# Design review: a minibinder for Alistipes riboflavin kinase

Target, riboflavin kinase from Alistipes (possibly a single domain): MECIITGTVIHGKKLGRSLGFPTANLLIDPSLEIANGVYAGRVALTGKPYGALVNIGYNPTVPTGGKRLLEAHLLDFSGDLYGRTISVELVAFLRPEQKFASLDELRERIEQDKTEIIKILETC

Starting binder: SLSPREAQRVVRQIRRILSLVERLIERREVEEALRNLNKAMLLLYRYARDFEPGDVKRLKRKFIRVVQKLAQGMQEAAARAAAAQ

In silico complex, binder last:
Amino acid sequence: MECIITGTVIHGKKLGRSLGFPTANLLIDPSLEIANGVYAGRVALTGKPYGALVNIGYNPTVPTGGKRLLEAHLLDFSGDLYGRTISVELVAFLRPEQKFASLDELRERIEQDKTEIIKILETC
Amino acid sequence: SLSPREAQRVVRQIRRILSLVERLIERREVEEALRNLNKAMLLLYRYARDFEPGDVKRLKRKFIRVVQKLAQGMQEAAARAAAAQ
């Protein structure tokens, strides 16, 4: 049972909070036994591996409750993945989800996450 | 693949790591707790095929509970820092 989640991308153009990068979003089974949080991941596209910042969590919906999503930001990638089926390998757990008081705090943490992901993936 | 004896040793190792993480959370040792959670995740996902199905289920549940405990501790620490300015 490898740590790979496969799905079809439902939001390929959604920009993360003024950070200027798209996230590839997958709906995932709410009962999937995996912790919510931020992960270092890998996605292979046409045989080329990309590092990824991956979030697993819930998106609020009304009135049925939240949808569980995997949100992947591929490092050093530009393009639209909407409608493609991708496989996301979870390589390492970085941290639980966090609320941030400001966009500046979010941006700083995302840059820290990216740096850590690069280090982790270089040793894998 | 692991032998059944080797698989049981890894299952016990993961349990010990998760217990260590709980103690690190109580001590506010966030960075070391995260490093050990990552180690536990890697062992679990790499070798889960070799474990008894019941062990896989119990380990995944415990991993999730420990992550939730860490998230609560980090949220509380952030609230204290914000209040102190």

Every structure, gain, loss and tie described here was computed rather than measured.

## 1. Ala71Phe

The takeaway for Ala71Phe was that predicted binding deteriorated sharply. Ala71, on the binder's third helix, had rested against target Pro96, and with phenylalanine there the binder could not be placed reliably. The ring probably needed more room than this close approach allowed. The starting design remained the incumbent.

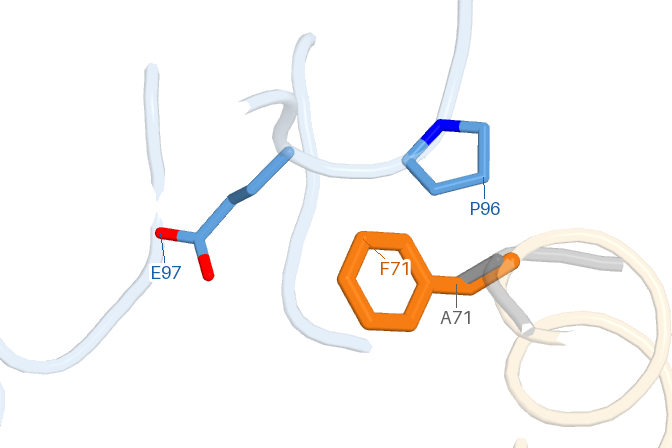
Ala71Phe beside target Pro96 and Glu97, with the old side chain in gray, the new one in orange and target residues in blue. Here and below, any dashes link polar atoms that lie close in one sampled model; the description keeps to bonds found in a majority of the models.

## 2. Phe63Tyr

The Phe63Tyr variant's engagement with the target likely remained steady. On helix 3, Phe63 had packed against target Ala35, whereas tyrosine only grazed target Phe93 in a shifted pose. Binder Gln75 gained target Pro96, while binder Leu34 lost target Arg95 and binder Met41 lost target Tyr39 and Phe93. The added hydroxyl seemed tolerable but offered no advantage, and it was not kept.

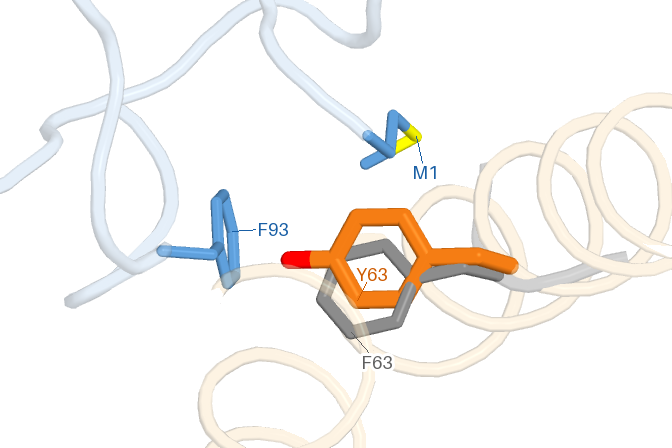
Phe63Tyr with target Met1 and Phe93, the old binder superimposed on the new pose.

## 3. Lys60Arg

For predicted binding, Lys60Arg was inconsequential. The helix 3 lysine had lain against target Met1 and Glu33, and arginine only brushed them. Both side chains are long and positively charged, which may explain why the exchange mattered so little. Lys60 stayed.

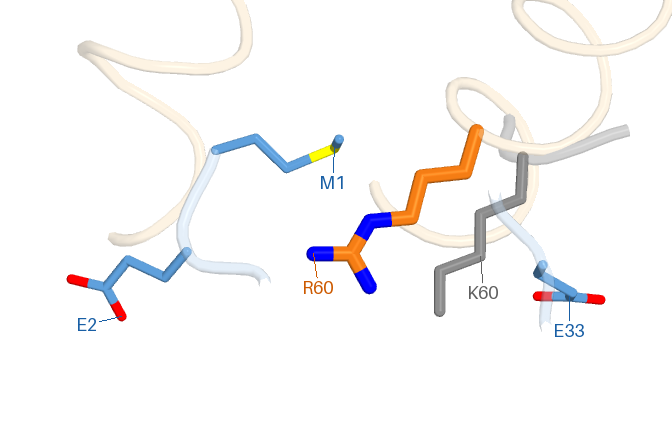
Lys60Arg with target Met1, Glu2 and Glu33.

## 4. Val67Tyr

The Val67Tyr change seemed to hurt modelled binding. Val67 had sat on helix 3 against target Ala35 and Phe93, and the variant found no dependable binding position. A compact hydrophobic side chain probably fitted between those residues better than a long phenolic one. The incumbent stood.

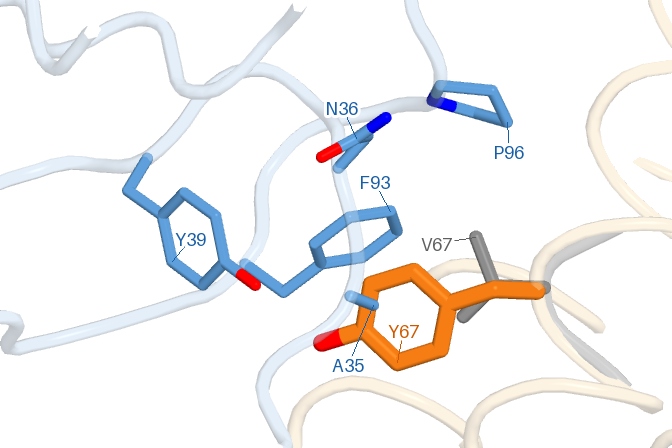
Val67Tyr overlaid on the earlier pose, with target Ala35, Asn36, Tyr39, Phe93 and Pro96.

## 5. Leu42Trp

Per the model, Leu42Trp probably did not alter affinity. Leu42, on helix 2, had scarcely reached target Val91, and tryptophan made no consistent contact. Binder Met41 picked up target Leu90, while binder Leu34 and Met74 lost target Arg95 and Gln98, respectively. The position appeared too peripheral to profit from a large ring, and leucine was retained.

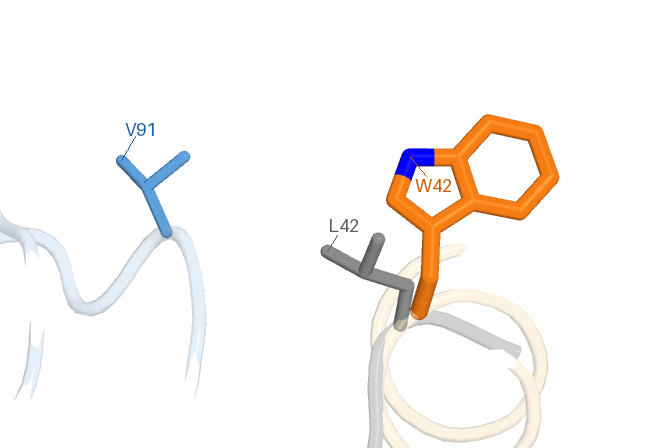
Leu42Trp with target Val91.

## 6. Leu34Asp

Against the incumbent, Leu34Asp likely lost on predicted binding, and by a wide margin. Leu34, on helix 2, had packed against target Arg95. Although aspartate might have paired with that arginine, no convincing complex formed. The leucine probably supplied nonpolar cover that a short, charged side chain could not replace, and the mutation was dropped.

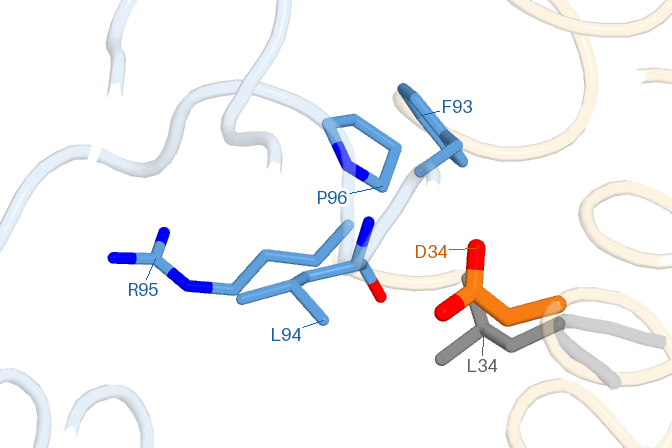
Leu34Asp overlaid on the earlier pose, with target Phe93, Leu94, Arg95 and Pro96.

## 7. Met74Asn

For Met74Asn, the takeaway was that computed binding deteriorated. Met74 had extended from helix 3 to target Pro96 and Gln98, and with asparagine the binder's placement became uncertain. A short polar amide presumably lacked the reach and hydrophobic surface to cover the proline ring. Met74 stayed.

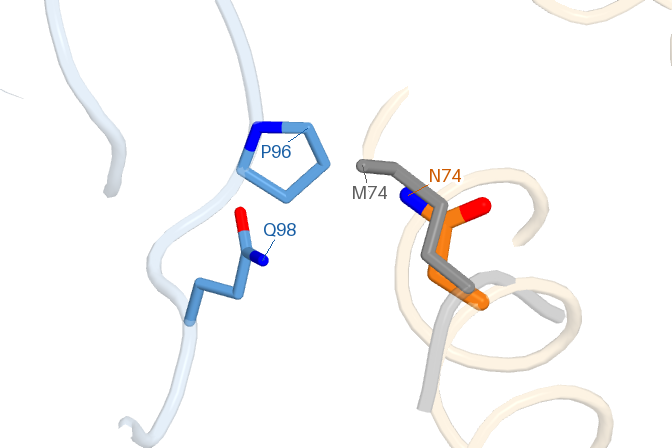
Met74Asn with target Pro96 and Gln98.

## 8. Asn38Tyr

The Asn38Tyr variant's predicted engagement with the target faded severely. Asn38, on helix 2, had made only glancing contact with target Ala92 and Phe93, yet tyrosine left the binder without a credible docking position. Light contact need not mean spare room, and the ring may have crowded the target strand. The incumbent was unchanged.

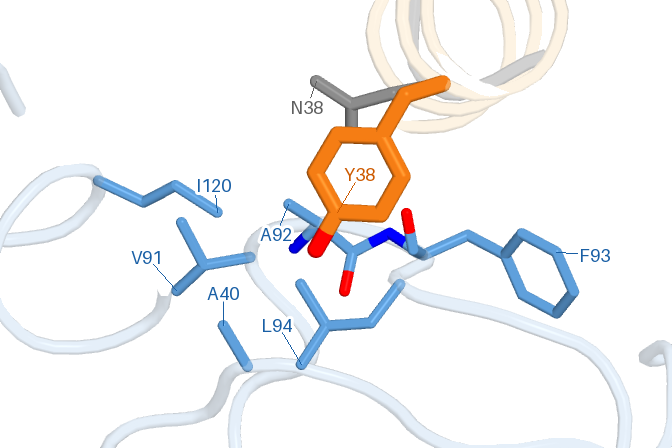
Asn38Tyr overlaid on the earlier pose, with target Ala40, Val91, Ala92, Phe93, Leu94 and Ile120.

## 9. Leu70Tyr

For modelled binding, Leu70Tyr was harmful. Leu70, on helix 3, had leaned on target Pro96, and the variant had no well-defined arrangement on the target. As at binder positions 67 and 71, an aromatic ring was probably too bulky for this face of the helix. Leucine was retained.

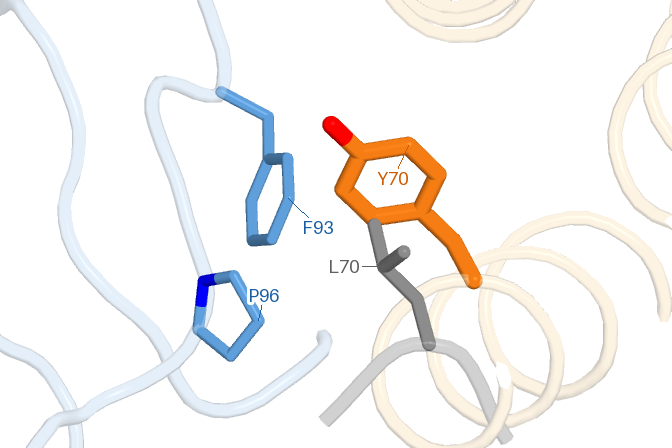
Leu70Tyr with target Phe93 and Pro96.

## 10. Ile64Thr

The Ile64Thr change seemed to help predicted binding greatly. Ile64, on helix 3, had packed against the target loop of Glu33, Ile34 and Ala35. Threonine still met Glu33 and Ile34, and added a hydrogen bond to the Glu33 backbone.

The pose also shifted. Binder Tyr45 left target Cys3 and formed hydrogen bonds with target Arg42 and Glu89, binder Met41 traded target Phe93 for Leu90, and binder Leu34 lost target Arg95. The smaller side chain may have let the helices settle better, though this trial could not separate size from hydrogen bonding. The variant became the incumbent.

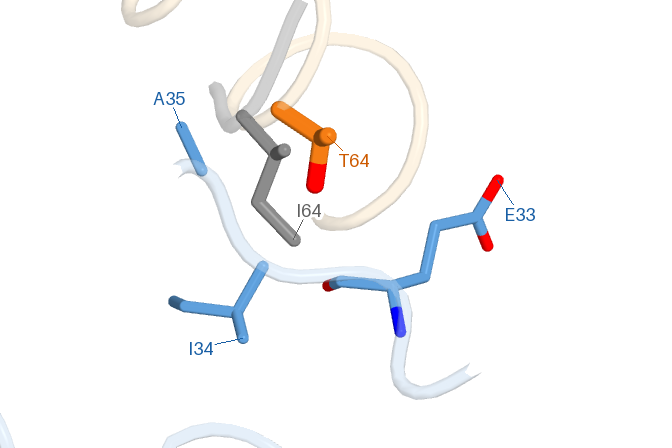
Ile64Thr with target Glu33, Ile34 and Ala35, the old binder superimposed on the new pose.

## 11. Arg61Lys

Per the model, Arg61Lys probably boosted affinity. Arg61, on helix 3, had rested on target Glu33, while lysine only skimmed target Met1 and Glu33. Binder Met41 returned from target Leu90 to Phe93, and binder Lys60 lost a hydrogen bond to the backbone of target Glu2. The charge was conserved, and these contacts did not clearly explain the gain. Lys61 was carried forward with Thr64.

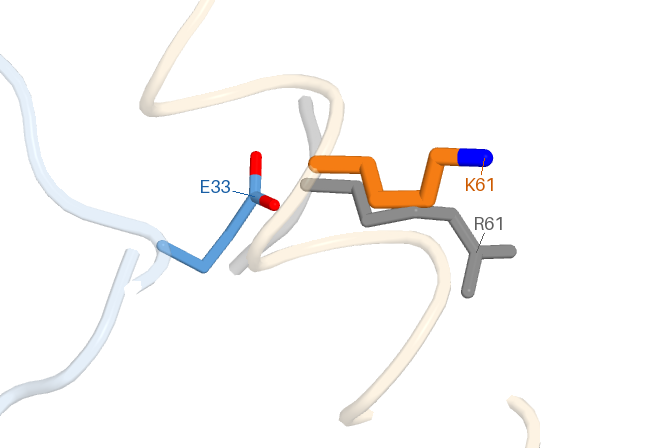
Arg61Lys with target Glu33.

## 12. Asn38Leu

Against the incumbent, Asn38Leu was predicted to lose heavily on binding. By this stage, Asn38 packed against target Ala92 and formed a hydrogen bond with the backbone of target Phe93. Leucine is similar in size, but its side chain cannot make that bond, and the variant could not be docked with confidence. Together with the tyrosine result, this suggested a need for a compact polar group beside the strand. Asn38 stayed.

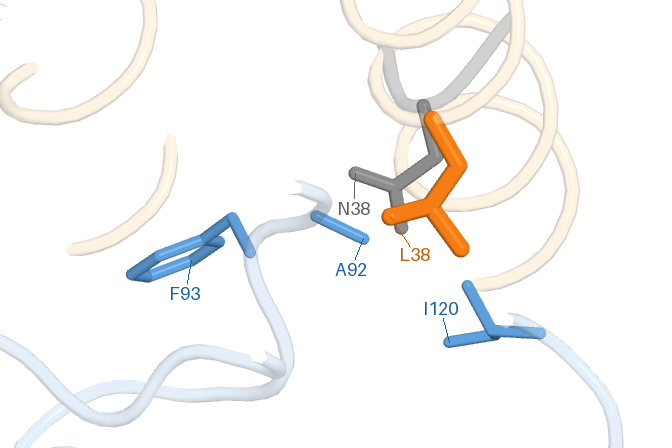
Asn38Leu overlaid on the earlier pose, with target Ala92, Phe93 and Ile120.

## 13. Ala71Val

The takeaway for Ala71Val was a steep fall in expected binding. In the incumbent, alanine lightly touched target Phe93 and Pro96, and valine packed against both. Binder Met41 gained target Leu90, but binder Gln68, Met74 and Gln75 lost target Ala35, Arg95 and Pro96, respectively. The extra bulk probably propped helix 3 away from the surface, consistent with the phenylalanine result. Alanine was retained.

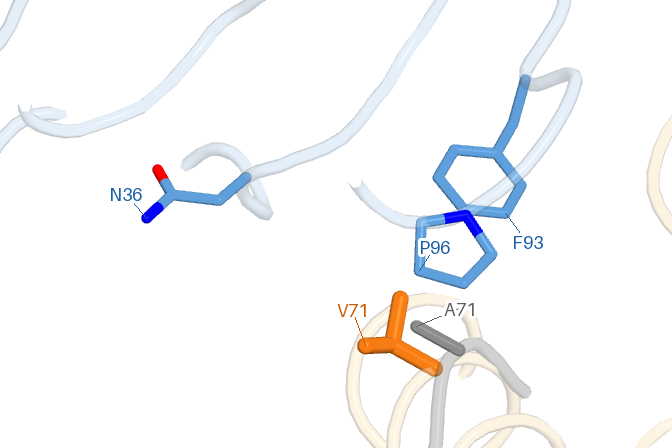
Ala71Val with target Asn36, Phe93 and Pro96.

## 14. Phe63Leu

The Phe63Leu variant's modelled engagement faded dramatically. The incumbent's Phe63 lay against target Met1, whereas leucine just reached target Ala35 in an altered pose. Binder Asn38, Met41 and Leu42 gained packing with target Phe93, Ala35 and Met1, respectively, but Met41 lost target Ala92 and binder Tyr45 lost its hydrogen bonds to target Arg42 and Glu89. Since tyrosine had been tolerated earlier, an aromatic ring here may help seat the binder. Phe63 stayed.

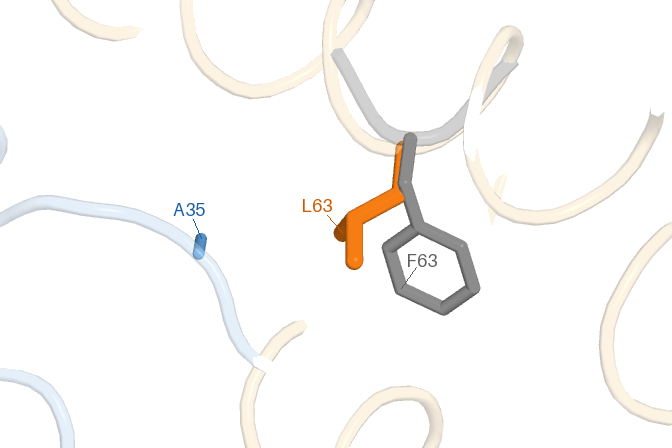
Phe63Leu with target Ala35, the old binder superimposed on the new pose.

## 15. Leu44Asn

For predicted binding, Leu44Asn was beneficial. Leu44, on helix 2, had packed against target Cys3. Asparagine made only faint contact there, and binder Lys60 gained packing against target Glu33. A polar side chain may have suited this edge of the interface better, although the contacts left the cause unclear. Asn44 joined Lys61 and Thr64 in the incumbent.

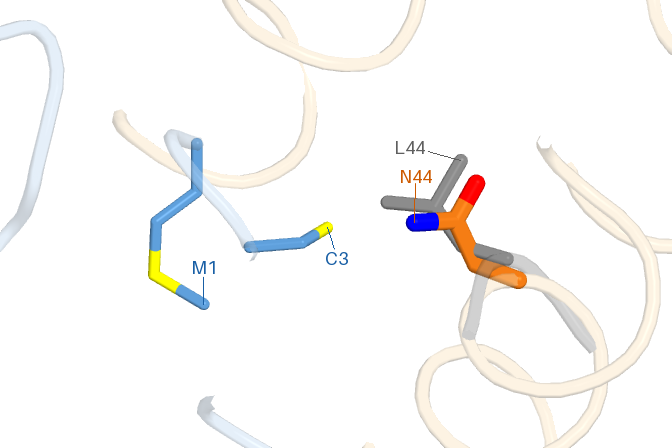
Leu44Asn with target Met1 and Cys3.

## 16. Tyr45Gly

The Tyr45Gly change seemed to do almost nothing to computed binding. From helix 2, Tyr45 had hydrogen-bonded to target Arg42 and Glu89 and packed against Glu89, Val91 and Cys124, while glycine kept no lasting contact. Binder Arg46 and Thr64 also lost hydrogen bonds to the target backbone at Thr123 and Glu33, respectively, and binder Lys60 came off Glu33. Binder Val67 gained target Met1.

The contacts did not account for the tie, which suggested that the tyrosine contributed less than its appearance implied. The mutation was not adopted.

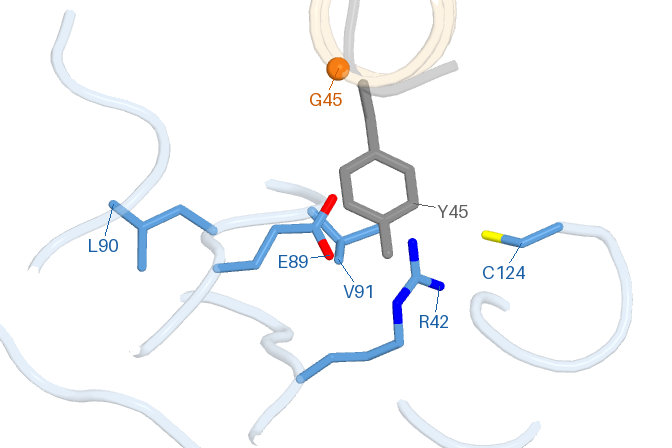
Tyr45Gly with target Arg42, Glu89, Leu90, Val91 and Cys124.

## 17. Thr64Val

Per the model, Thr64Val probably left affinity unchanged. Threonine had hydrogen-bonded to the backbones of target Met1 and Glu33. Valine gave up those bonds and packed against target Met1, Glu33 and Ile34, while binder Lys60 and Gln68 lost target Glu33 and Ala35, respectively. Valine has nearly the shape of threonine without the hydroxyl, so the earlier gain over isoleucine probably owed more to smaller size than to hydrogen bonding. Thr64 stayed.

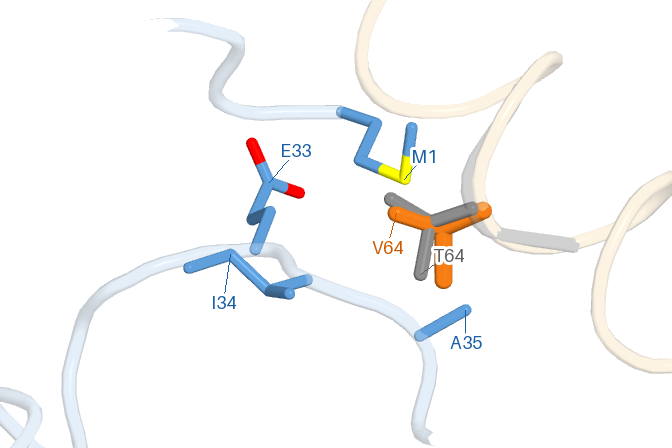
Thr64Val with target Met1, Glu33, Ile34 and Ala35.

## 18. Gln75Arg

Against the incumbent, Gln75Arg likely tied on predicted binding. Both side chains reached from helix 3 to lie against target Pro96. Their shared aliphatic stem probably supplied that contact, and the added charge brought no new salt bridge. The incumbent stood.

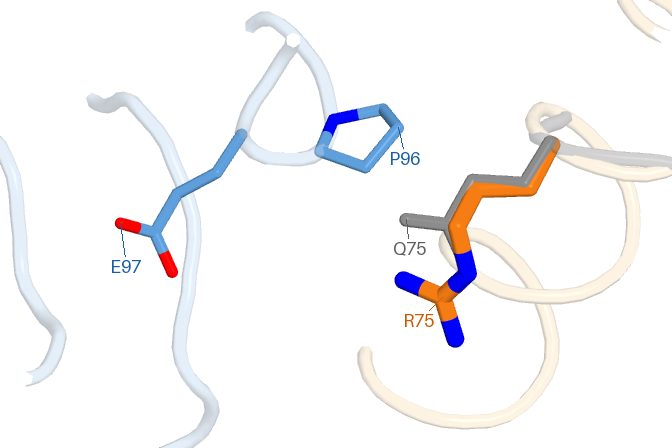
Gln75Arg with target Pro96 and Glu97.

## The final design and what the target wants

The best design carried Leu44Asn, Arg61Lys and Ile64Thr. It was predicted to bind far better than the start, with a confidently modelled interface.

Final binder: SLSPREAQRVVRQIRRILSLVERLIERREVEEALRNLNKAMLLNYRYARDFEPGDVKRLKKKFTRVVQKLAQGMQEAAARAAAAQ

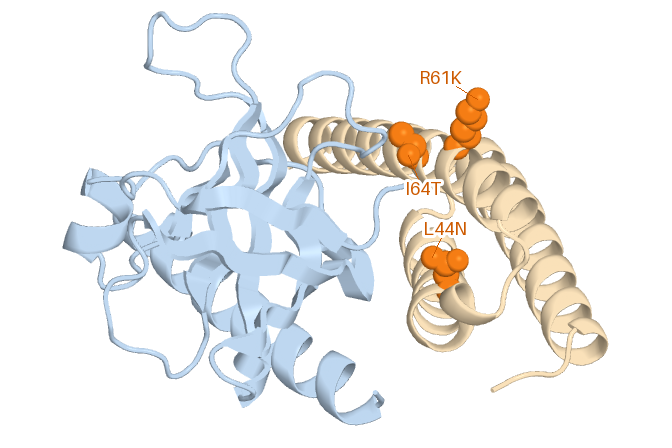
The whole final complex, with the target in pale blue, the binder in pale orange and the side chains that differ from the start as orange spheres.

The predictions favored a closely fitted hydrophobic face over target Ala35, Phe93 and Pro96. Binder Leu34, Val67, Leu70 and Met74 supplied it, and each did better than the charged, polar or aromatic replacement tried. Binder Leu37 and Met41 also covered target Phe93 but were never varied. Alongside this face, the predictions preferred a compact polar residue at binder position 38, where asparagine bonded to the target backbone, and a very small one at 71. They also favored an aromatic ring at 63 and a small branched side chain, threonine or valine, at 64.

At the binder's margins, asparagine at 44 and lysine at 61 were favored for less certain reasons, while the mutations tried at 42, 45, 60 and 75 made little difference. The predictions argued most clearly against added bulk at 67, 70 or 71, aspartate at 34, a short polar residue at 74, leucine or tyrosine at 38, and loss of the ring at 63.